# Redesigning a minibinder for a Secundilactobacillus flavodoxin-like protein

The target was a flavodoxin-like domain-containing protein from Secundilactobacillus.

Target sequence: MTAKNLIAFYSWSGNTEALATAISHLTDSDVYEIKVPADTFSDDMYATSDIAKQQLANNQLPSLSGQVPDVSQYEHVFVGGPTWSGAPSTPVLRFLNAIKDSPVTLIPFYTHAGTAGGYEQAFAKAAAQSHVLKGFGTSGYGVGHAESQVKAWLNRIGID

Starting minibinder: MREAEYRRFFQKNLGDDPAPAMTPEEFARSLARQVAALERTAPPEEHELIRALARAQFAYFLYRQSR

A model of the two together, with the target as the first chain:
Amino acid sequence: MTAKNLIAFYSWSGNTEALATAISHLTDSDVYEIKVPADTFSDDMYATSDIAKQQLANNQLPSLSGQVPDVSQYEHVFVGGPTWSGAPSTPVLRFLNAIKDSPVTLIPFYTHAGTAGGYEQAFAKAAAQSHVLKGFGTSGYGVGHAESQVKAWLNRIGID
Amino acid sequence: MREAEYRRFFQKNLGDDPAPAMTPEEFARSLARQVAALERTAPPEEHELIRALARAQFAYFLYRQSR
């Protein structure tokens, strides 16, 4: 017997993981960490950004480590990651591509440096045929204090 | 060294290069919030260091925007 929801997330710095944990405490969800091979990105933020830009320019999304779960059994799939260049991170894009043939209701969540730009529009484009609900974003600084905002957001989109 | 700790804090809270996605005004507000967060627990004698590191982050942001 699986939970109602899945929380899938990629976290580079730990901020998105903290947000995923807050959501998991407030919902009936299984948790799946989207992982990439250890040498895919740098521990330096700017080098990581440059690597991601090269991945996009070369149309070469990173490989995912491990097996992507069958998402078709879940009522909702939360998909989270850092905001990279105003858009979903390249590991999140790879995950969305891997599930594109199993349309489900997706709910984006994301962390950012102070603004997310057009994250939800870019996410919806990458989500292809899946239905996308209103997401939730917060800053890396704000994530430690976001629990009440997350609860309010979940109520607004009808998740208990 | 506390300086390295403060540099790591800025990198991790930013989590990405802010230059493509943020205006200078947006980034300045984000930095102000991050400085305030550090200063809540940092000794007062280290506040000038924290602010100097934030100014360096802003200068580098402008450099990256110009690329």
């Amino acid at each position: 017997m699986t939970a109602k929801n899945l929380i899938a997330f990629y976290s580079w710095s730990g901020n998105t993981e903290a947000l995923a944990t807050a959501i998991s405490h407030l919902t009936d969800s299984d948790v799946y960490e989207i992982k990439v091979p250890a040498d895919t990105f740098s521990d330096d933020m700017y080098a990581t950004s440059d690597i991601a830009k090269q991945q996009l320019a070369n149309n070469q999304l990173p490989s995912l480590s491990g097996q992507v779960p069958d998402v078709s059994q879940y009522e909702h799939v939360f998909v989270g990651g850092p905001t990279w260049s105003g858009a979903p991170s390249t590991p999140v894009l790879r995950f969305l591509n891997a599930i594109k043939d199993s349309p489900v209701t997706l709910i984006p969540f994301y962390t950012h440096a102070g603004t997310a730009g057009g994250y939800e529009q870019a996410f919806a484009k990458a989500a292809a045929q899946s239905h996308v609900l209103k997401g939730f974003g917060t800053s890396g600084y704000g994530v430690g204090h976001a629990e009440s905002q997350v609860k309010a957001w979940l109520n607004r989109i009808g998740i208990d | 060294m506390r300086e390295a700790e403060y540099r790591r804090f800025f990198q991790k809270n930013l989590g990405d290069d802010p230059a493509p996605a943020m205006t200078p005004e947006e980034f300045a507000r984000s930095l102000a919030r991050q400085v305030a967060a550090l200063e809540r627990t940092a000794p007062p004698e280290e506040h000038e260091l924290i602010r100097a590191l934030a100014r360096a982050q802003f200068a580098y942001f402008l450099y990256r925007q110009s690329r």

All structures and binding effects here are model predictions, and experiments might tell a different story.

## The first helix and the loop after it

The first mutant carried Asn13Ser, in the binder's first helix, where the asparagine had packed on target Gly140 and Tyr141. Predicted affinity rose, and the mutant became the reference. Serine only grazed these residues and target Asn15 and His112, so the contacts did not explain the gain.

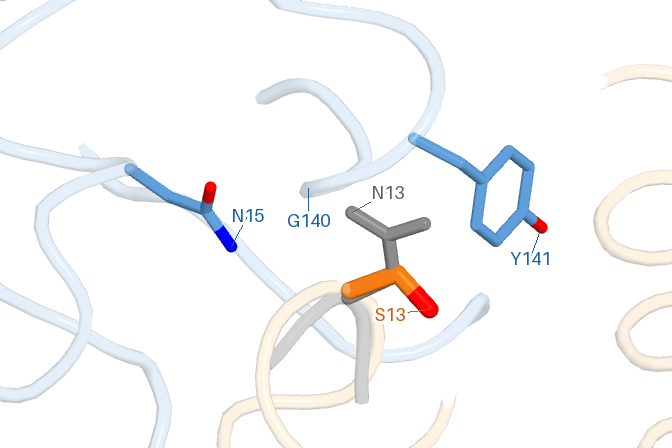
Asn13Ser, with the old side chain in gray, the new one in orange, and target Asn15, Gly140 and Tyr141 in blue. In every panel, a dashed line is a polar contact in that particular model; the text goes by what most predictions agree on, which may be fewer bonds.

Next came Leu14Phe, Asp17Phe and Arg33Tyr. Leu14 had packed on target Met45 and Ala113, and Arg33 on target Tyr141. Asp17 had touched target Tyr46 and Ser49 and formed a salt bridge with Lys53, close to the like-charged Asp50. The combination was predicted to be very harmful. Phe14 and Tyr33 kept their predecessors' partners, while Phe17 lay on target Thr48, Ser49 and Trp84. The binder shifted and lost hydrogen bonds from Gln11 and Gly15, perhaps to accommodate the added rings.

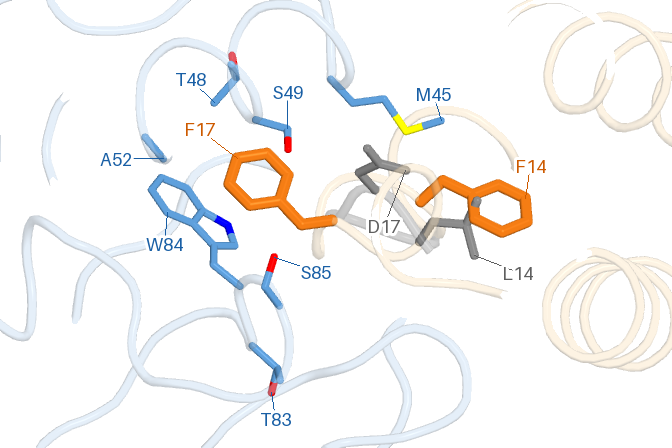
Asp17Phe and Leu14Phe near target Met45, Thr48, Ser49 and Trp84.

Another mutant combined Gln11Lys, Ser13Leu and Met22Leu. Gln11 had hydrogen-bonded to target Asp44 and the Met45 backbone, Ser13 had only brushed the target, and Met22 had rested on target Ala113 and Gly114. Predicted affinity fell steeply. No reliable binding arrangement emerged, leaving no way to assign blame among the mutations.

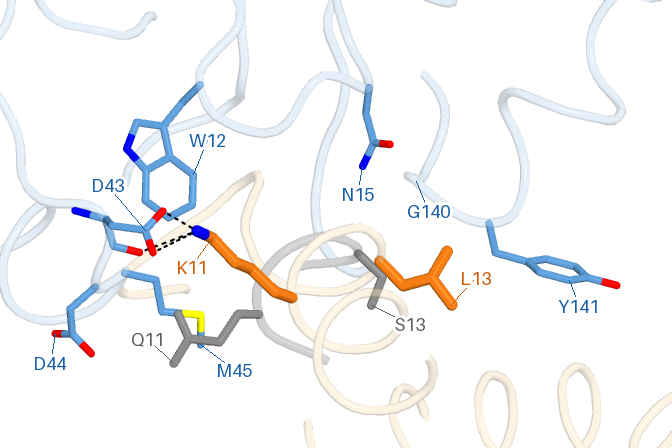
Gln11Lys and Ser13Leu with target Asn15, Asp44, Met45 and Tyr141.

Ser13Asn then restored the original residue at that lightly engaged position, alongside Pro18Leu and Pro44Glu. Pro18, in the loop, had packed on target Tyr46, while Pro44, in the third helix, had no lasting contact. Predicted affinity rose sharply, making this the reference.

The binder settled into a new position. Leu18 packed on target Met45, Thr48, Ser49 and Trp84, and its backbone hydrogen-bonded to those of Thr83 and Ser85. Asn13 bonded to target Asn15 and the Tyr141 backbone, Asp16 gained bonds to target Ser13 and Asn15, and Glu44 stayed clear. Leucine offers both a larger nonpolar side chain and the backbone NH that proline lacks, which plausibly helped, though the mutations were not separated.

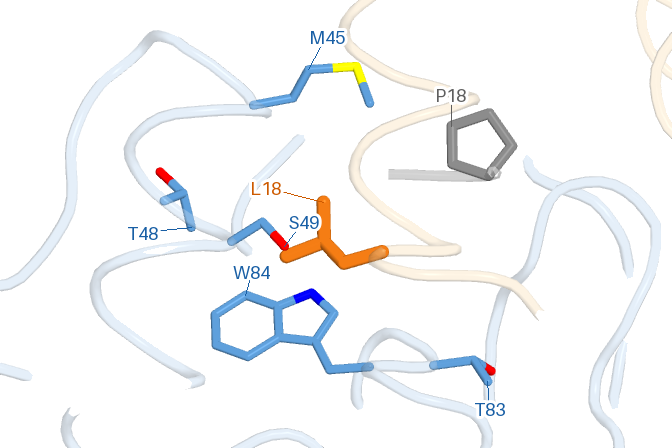
Pro18Leu among target Met45, Thr48, Ser49, Thr83 and Trp84, with the old binder laid onto the new pose.

Asn13Ser, Leu14Thr and Asp17Gly followed. Asn13 had held target Asn15 and Tyr141, Leu14 had lain on target Met45, and Asp17 had been bonding to the backbone of target Ala113 and Gly114. This set was predicted to do considerable harm. Thr14 still met Met45, but Ser13 merely packed on Tyr141 and Gly17 made only glancing contact. Losing the hydrogen bonds of position 13 may have been part of the cost.

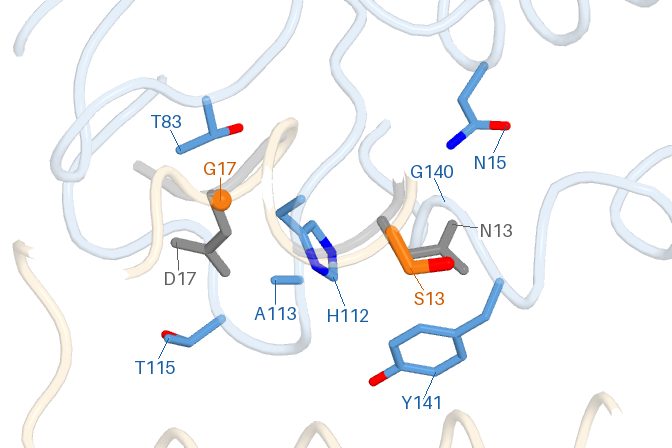
Asn13Ser and Asp17Gly beside target Asn15, His112, Ala113 and Tyr141.

The next mutant made Lys12Leu, Asn13Leu and Asp17Pro, replacing a lysine that had packed on target Ser13 along with the same hydrogen-bonding asparagine and aspartate. Predicted affinity dropped a long way, and the binder could not be placed with confidence. None of the new side chains could hydrogen-bond, and proline may also have strained the end of the helix.

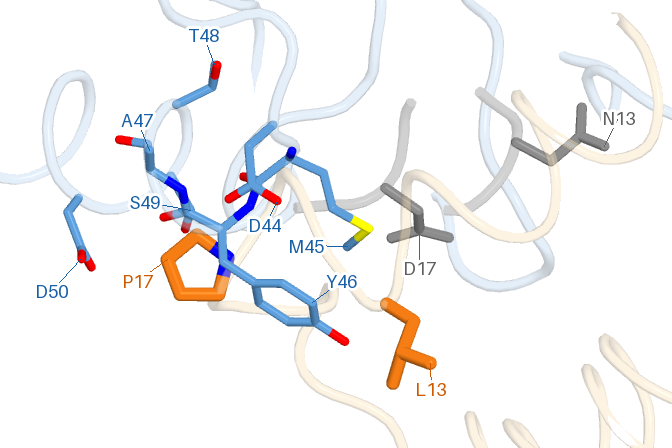
Asp17Pro and Asn13Leu, with the mutant laid onto the earlier design's pose and target Asp44 through Asp50 drawn.

## The loop and the region around target Tyr141

Ala21Asp changed a loop residue that had just reached target Thr115. It was predicted to be harmful. Asp21 formed a salt bridge with target Lys53 and a hydrogen bond to Ser85, but binder Leu18 lost its contact with target Met45 and its backbone bond to Thr83. The attractive new charge pair may have pulled the loop out of a better position.

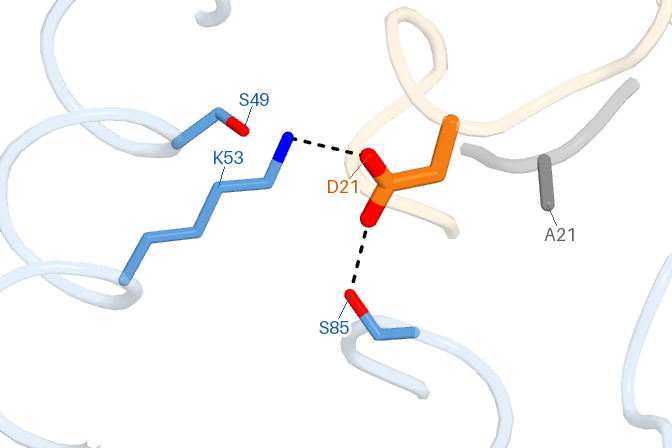
Ala21Asp near target Ser49, Lys53 and Ser85, with the old binder laid onto the new pose.

Asn13Leu returned with Arg33Phe and Tyr60Trp. Asn13 had bonded to target Asn15 and Tyr141, Arg33 had leaned on that tyrosine, and Tyr60 had packed on target Tyr46. A large fall in predicted affinity resulted, without a dependable model of the complex. Every mutant containing Leu13 had ended this way, suggesting a poor fit at a polar site, although leucine was never tested there alone.

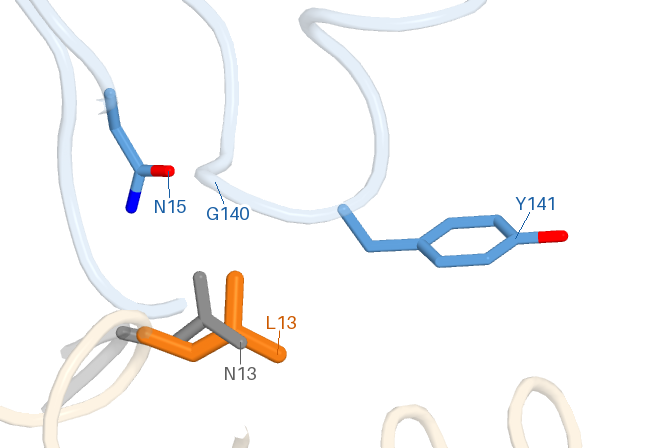
Asn13Leu next to target Asn15, Gly140 and Tyr141.

Leu14Ile was paired with Gly15Ala. The leucine had packed on target Met45, and the glycine's backbone had hydrogen-bonded to target Trp84. Modest as they looked, the mutations were predicted to be very harmful. Both contacts survived, and Ala15 added packing on target Trp12 and Met45, while binder Gln11 and Met22 lost contacts. This stretch may be sensitive to shape, since glycine allows backbone angles that alanine disfavors and isoleucine branches close to the main chain.

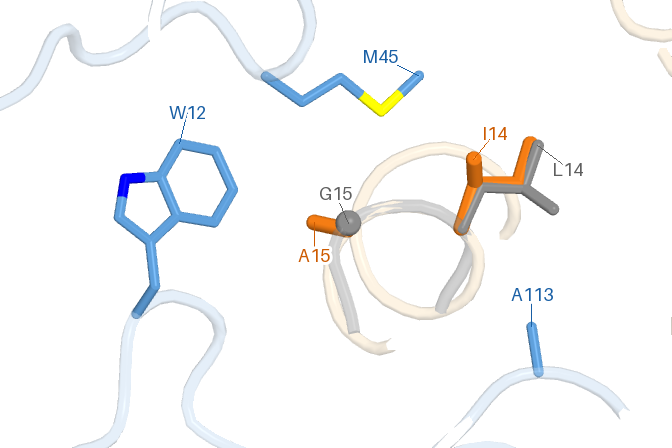
Gly15Ala and Leu14Ile with target Trp12, Met45 and Ala113.

Asp17Gly was then tried with Arg33Glu. Asp17 had packed on target His112 and Ala113 and bonded to the backbone there, while Arg33, in the second helix, had packed on target Tyr141. The pair was predicted to be helpful and became the reference. Glu33 added a hydrogen bond to Tyr141, as suits a carboxylate near a tyrosine hydroxyl. Gly17 hardly touched the target, but neighboring Asp16 gained packing on target Ser13 and a backbone bond to Trp84. Either mutation could have driven the gain, and Gly17 was evidently compatible with a better design.

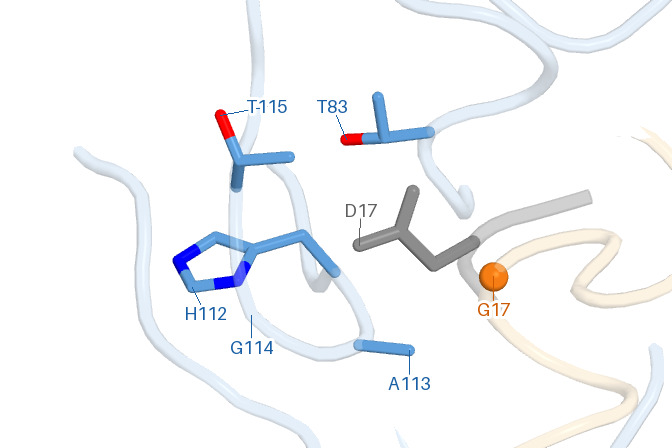
Asp17Gly near target Thr83, His112, Ala113 and Gly114.

Ser30His replaced a serine that had hydrogen-bonded to the backbone of target Ala113. Predicted affinity barely moved, and the reference stayed. His30 packed on target Gly114 and Thr115, and binder Gln11 picked up contacts, while Glu33 let go of target Tyr141. The gains and losses may have cancelled.

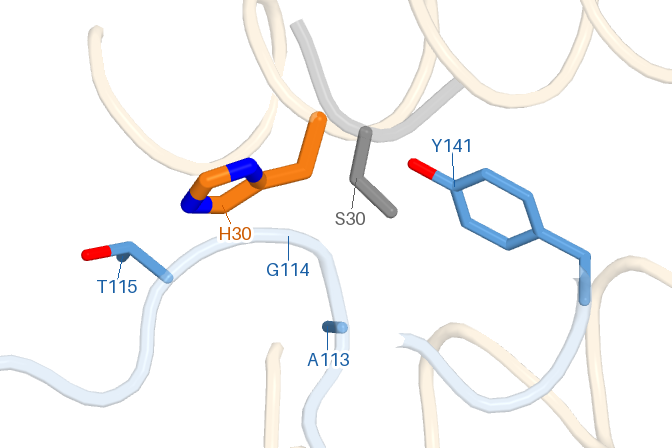
Ser30His beside target Ala113, Gly114, Thr115 and Tyr141.

Asn13Ser was now revisited alone, with the asparagine bonded to target Asn15 and the Tyr141 backbone. This time predicted affinity fell sharply. Serine only skimmed the site, probably being too short to make those bonds. In the starting design, where the same mutation had helped, Asn13 had no such bonds to lose. Its value apparently depended on how the binder sat.

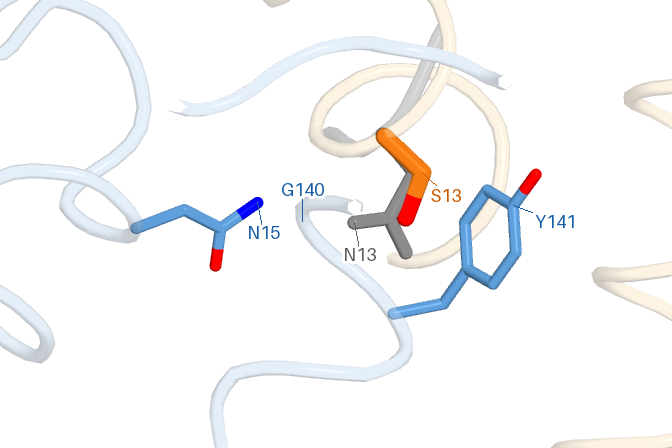
Asn13Ser with target Asn15, Gly140 and Tyr141.

## The third helix and target Tyr46

Phe61Asn altered a residue that had only brushed target Tyr46. Predicted affinity fell. Asn61 packed on the tyrosine and hydrogen-bonded to it, but binder Asp16 lost its Ser13 packing and Trp84 bond on the target. The phenylalanine may have mattered mainly for supporting the binder's own fold.

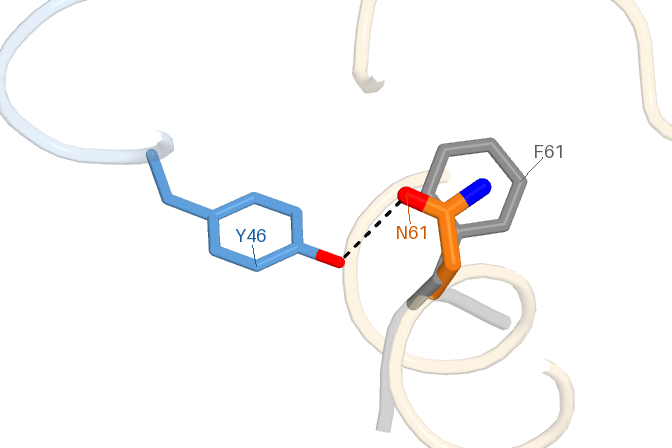
Phe61Asn next to target Tyr46.

Arg64 had also packed on target Tyr46, and the next mutant carried Arg64His. This was predicted to be harmless but no improvement, so it was not kept. Histidine maintained the packing, suggesting that arginine's length and charge were dispensable here.

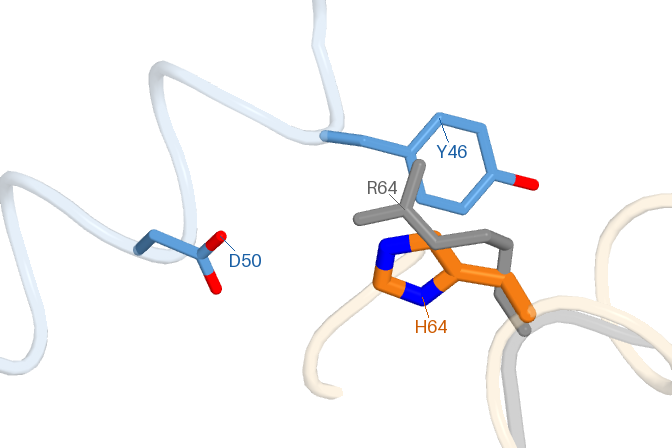
Arg64His near target Tyr46 and Asp50.

Glu48Pro changed a third-helix residue that had no persistent contact with the target. Predicted affinity was essentially unchanged, and the reference stood. Pro48 also stayed away from the interface. Proline often disrupts helices, but a position near the start of this one may have been forgiving.

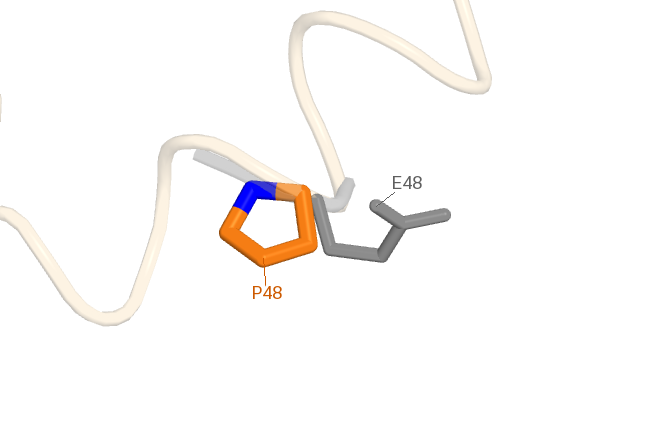
Glu48Pro, with no target residue close enough to be drawn.

## Around target Ser13, Tyr46 and Trp84

Lys12Thr came together with Phe27Leu. Lys12 had packed on target Ser13 and hydrogen-bonded to Asn15, while Phe27 had grazed target Tyr46. Predicted affinity fell heavily. Thr12 kept the packing but not the bond, Leu27 made no lasting contact, and binder Asp16 and Pro20 lost contacts too. Threonine's shorter reach or looser packing within the binder could have been responsible.

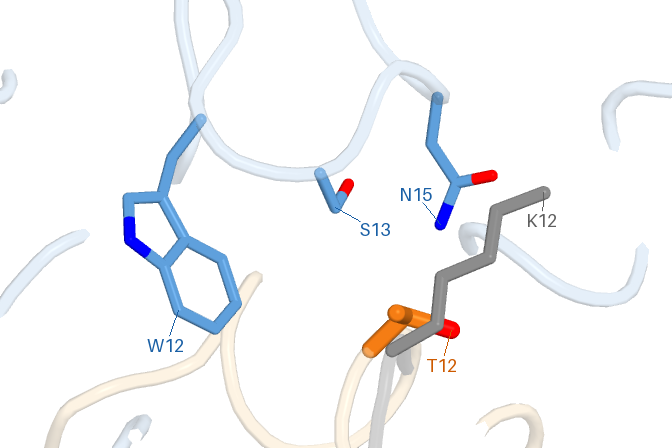
Lys12Thr beside target Trp12, Ser13 and Asn15.

Phe61Leu put a nonpolar replacement at the position that had lightly touched target Tyr46. The prediction was again harmful. Leu61 packed on Tyr46, and binder Asp16 rearranged its contacts, giving up its bond to target Trp84. Since polar and nonpolar replacements both did worse despite closer contact, the ring's size and shape probably served the binder's structure.

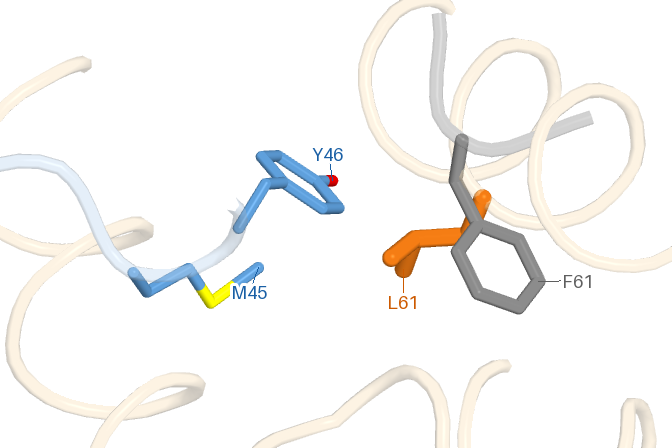
Phe61Leu near target Met45 and Tyr46.

Leu14Tyr and Pro20Thr were tested together. Leu14 had rested on target Met45, and Pro20 on target Met45, Tyr46 and Ser49. They were predicted to be strongly harmful. Tyr14 extended its packing to Tyr46, but Thr20 scarcely met the target, and binder Asp16 lost its bonds to target Trp84 and Thr111. Proline's compact, rigid ring may have helped seat the loop, though the bulkier Tyr14 could share the blame.

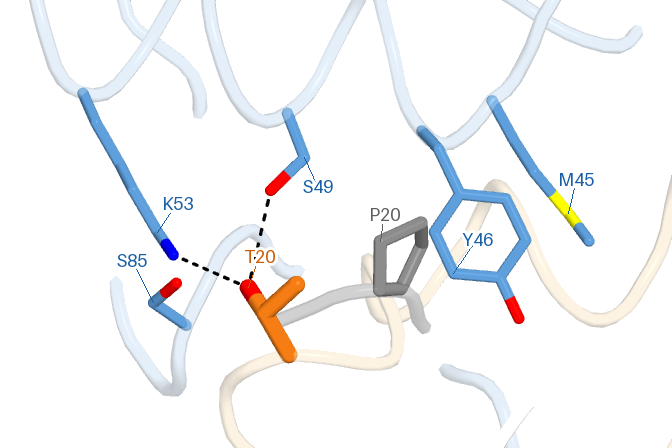
Pro20Thr with target Met45, Tyr46, Ser49, Lys53 and Ser85.

Leu18Ile changed only the branching of a side chain that had packed on target Thr48, Ser49 and Trp84. Predicted affinity nevertheless dropped sharply. Ile18 retained Ser49 and Trp84 but lost Thr48, while binder Pro20 came off target Met45 and Asp16 lost its bond to Trp84. The site seemed to require leucine's shape as well as its nonpolar character.

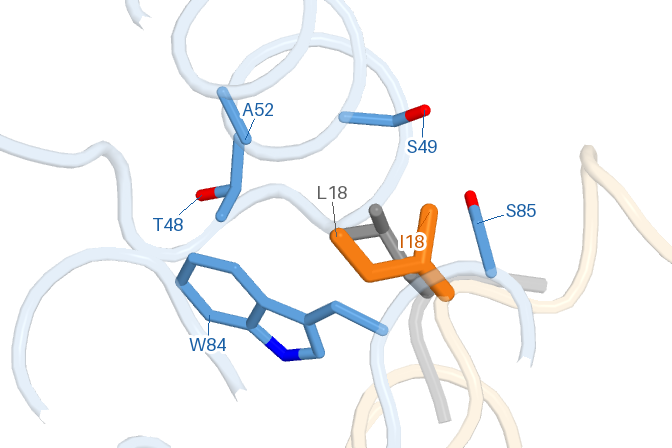
Leu18Ile among target Thr48, Ser49, Ala52, Trp84 and Ser85.

## What the predictions favor for this target

The best design overall was the reference established by Asp17Gly and Arg33Glu. It also carried Pro18Leu and Pro44Glu, with position 13 back to asparagine. Its interface was modelled with confidence, and its predicted affinity was far above that of the starting binder.

Final sequence: MREAEYRRFFQKNLGDGLAPAMTPEEFARSLAEQVAALERTAPEEEHELIRALARAQFAYFLYRQSR

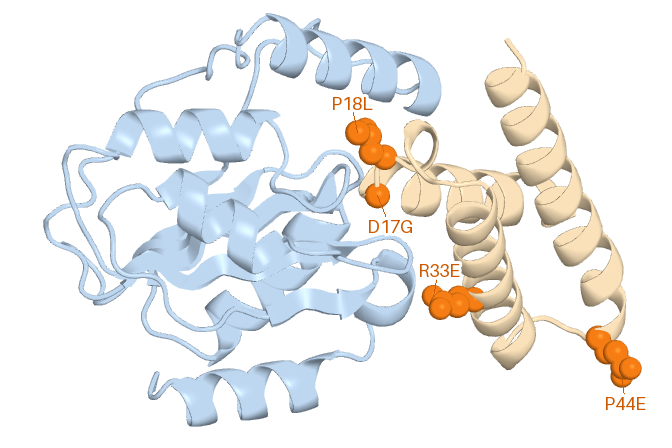
The final complex, with the target in pale blue, the binder in pale orange and the side chains that differ from the start as orange spheres.

The predictions favor an interface centered on the end of the binder's first helix and the following loop. The clearest preferences, each backed by a single mutation, are leucine at 18 against target Thr48, Ser49 and Trp84, and asparagine at 13 bonding to target Asn15 and the Tyr141 backbone. Asp16, never mutated, supplies hydrogen bonds to target Ser13, Thr111 and Trp84.

Evidence from combined mutations supports a long polar residue at 12, glycines at 15 and 17, and Leu14 and Pro20 for nonpolar packing on target Met45. It also supports Glu33 as a hydrogen-bonding partner for target Tyr141. Binder Tyr60 and Arg64 cover target Tyr46, with phenylalanine preferred at 61, while positions 30, 48 and 64 each tolerated the replacement tried.

The predictions argue against serine or leucine at 13 in this arrangement, isoleucine at 18, aspartate at 21 and smaller side chains at 61, and they urge caution over reshaping positions 14 and 15. Above all, they favor preserving the fit of the loop, since a new contact often came at the expense of existing ones.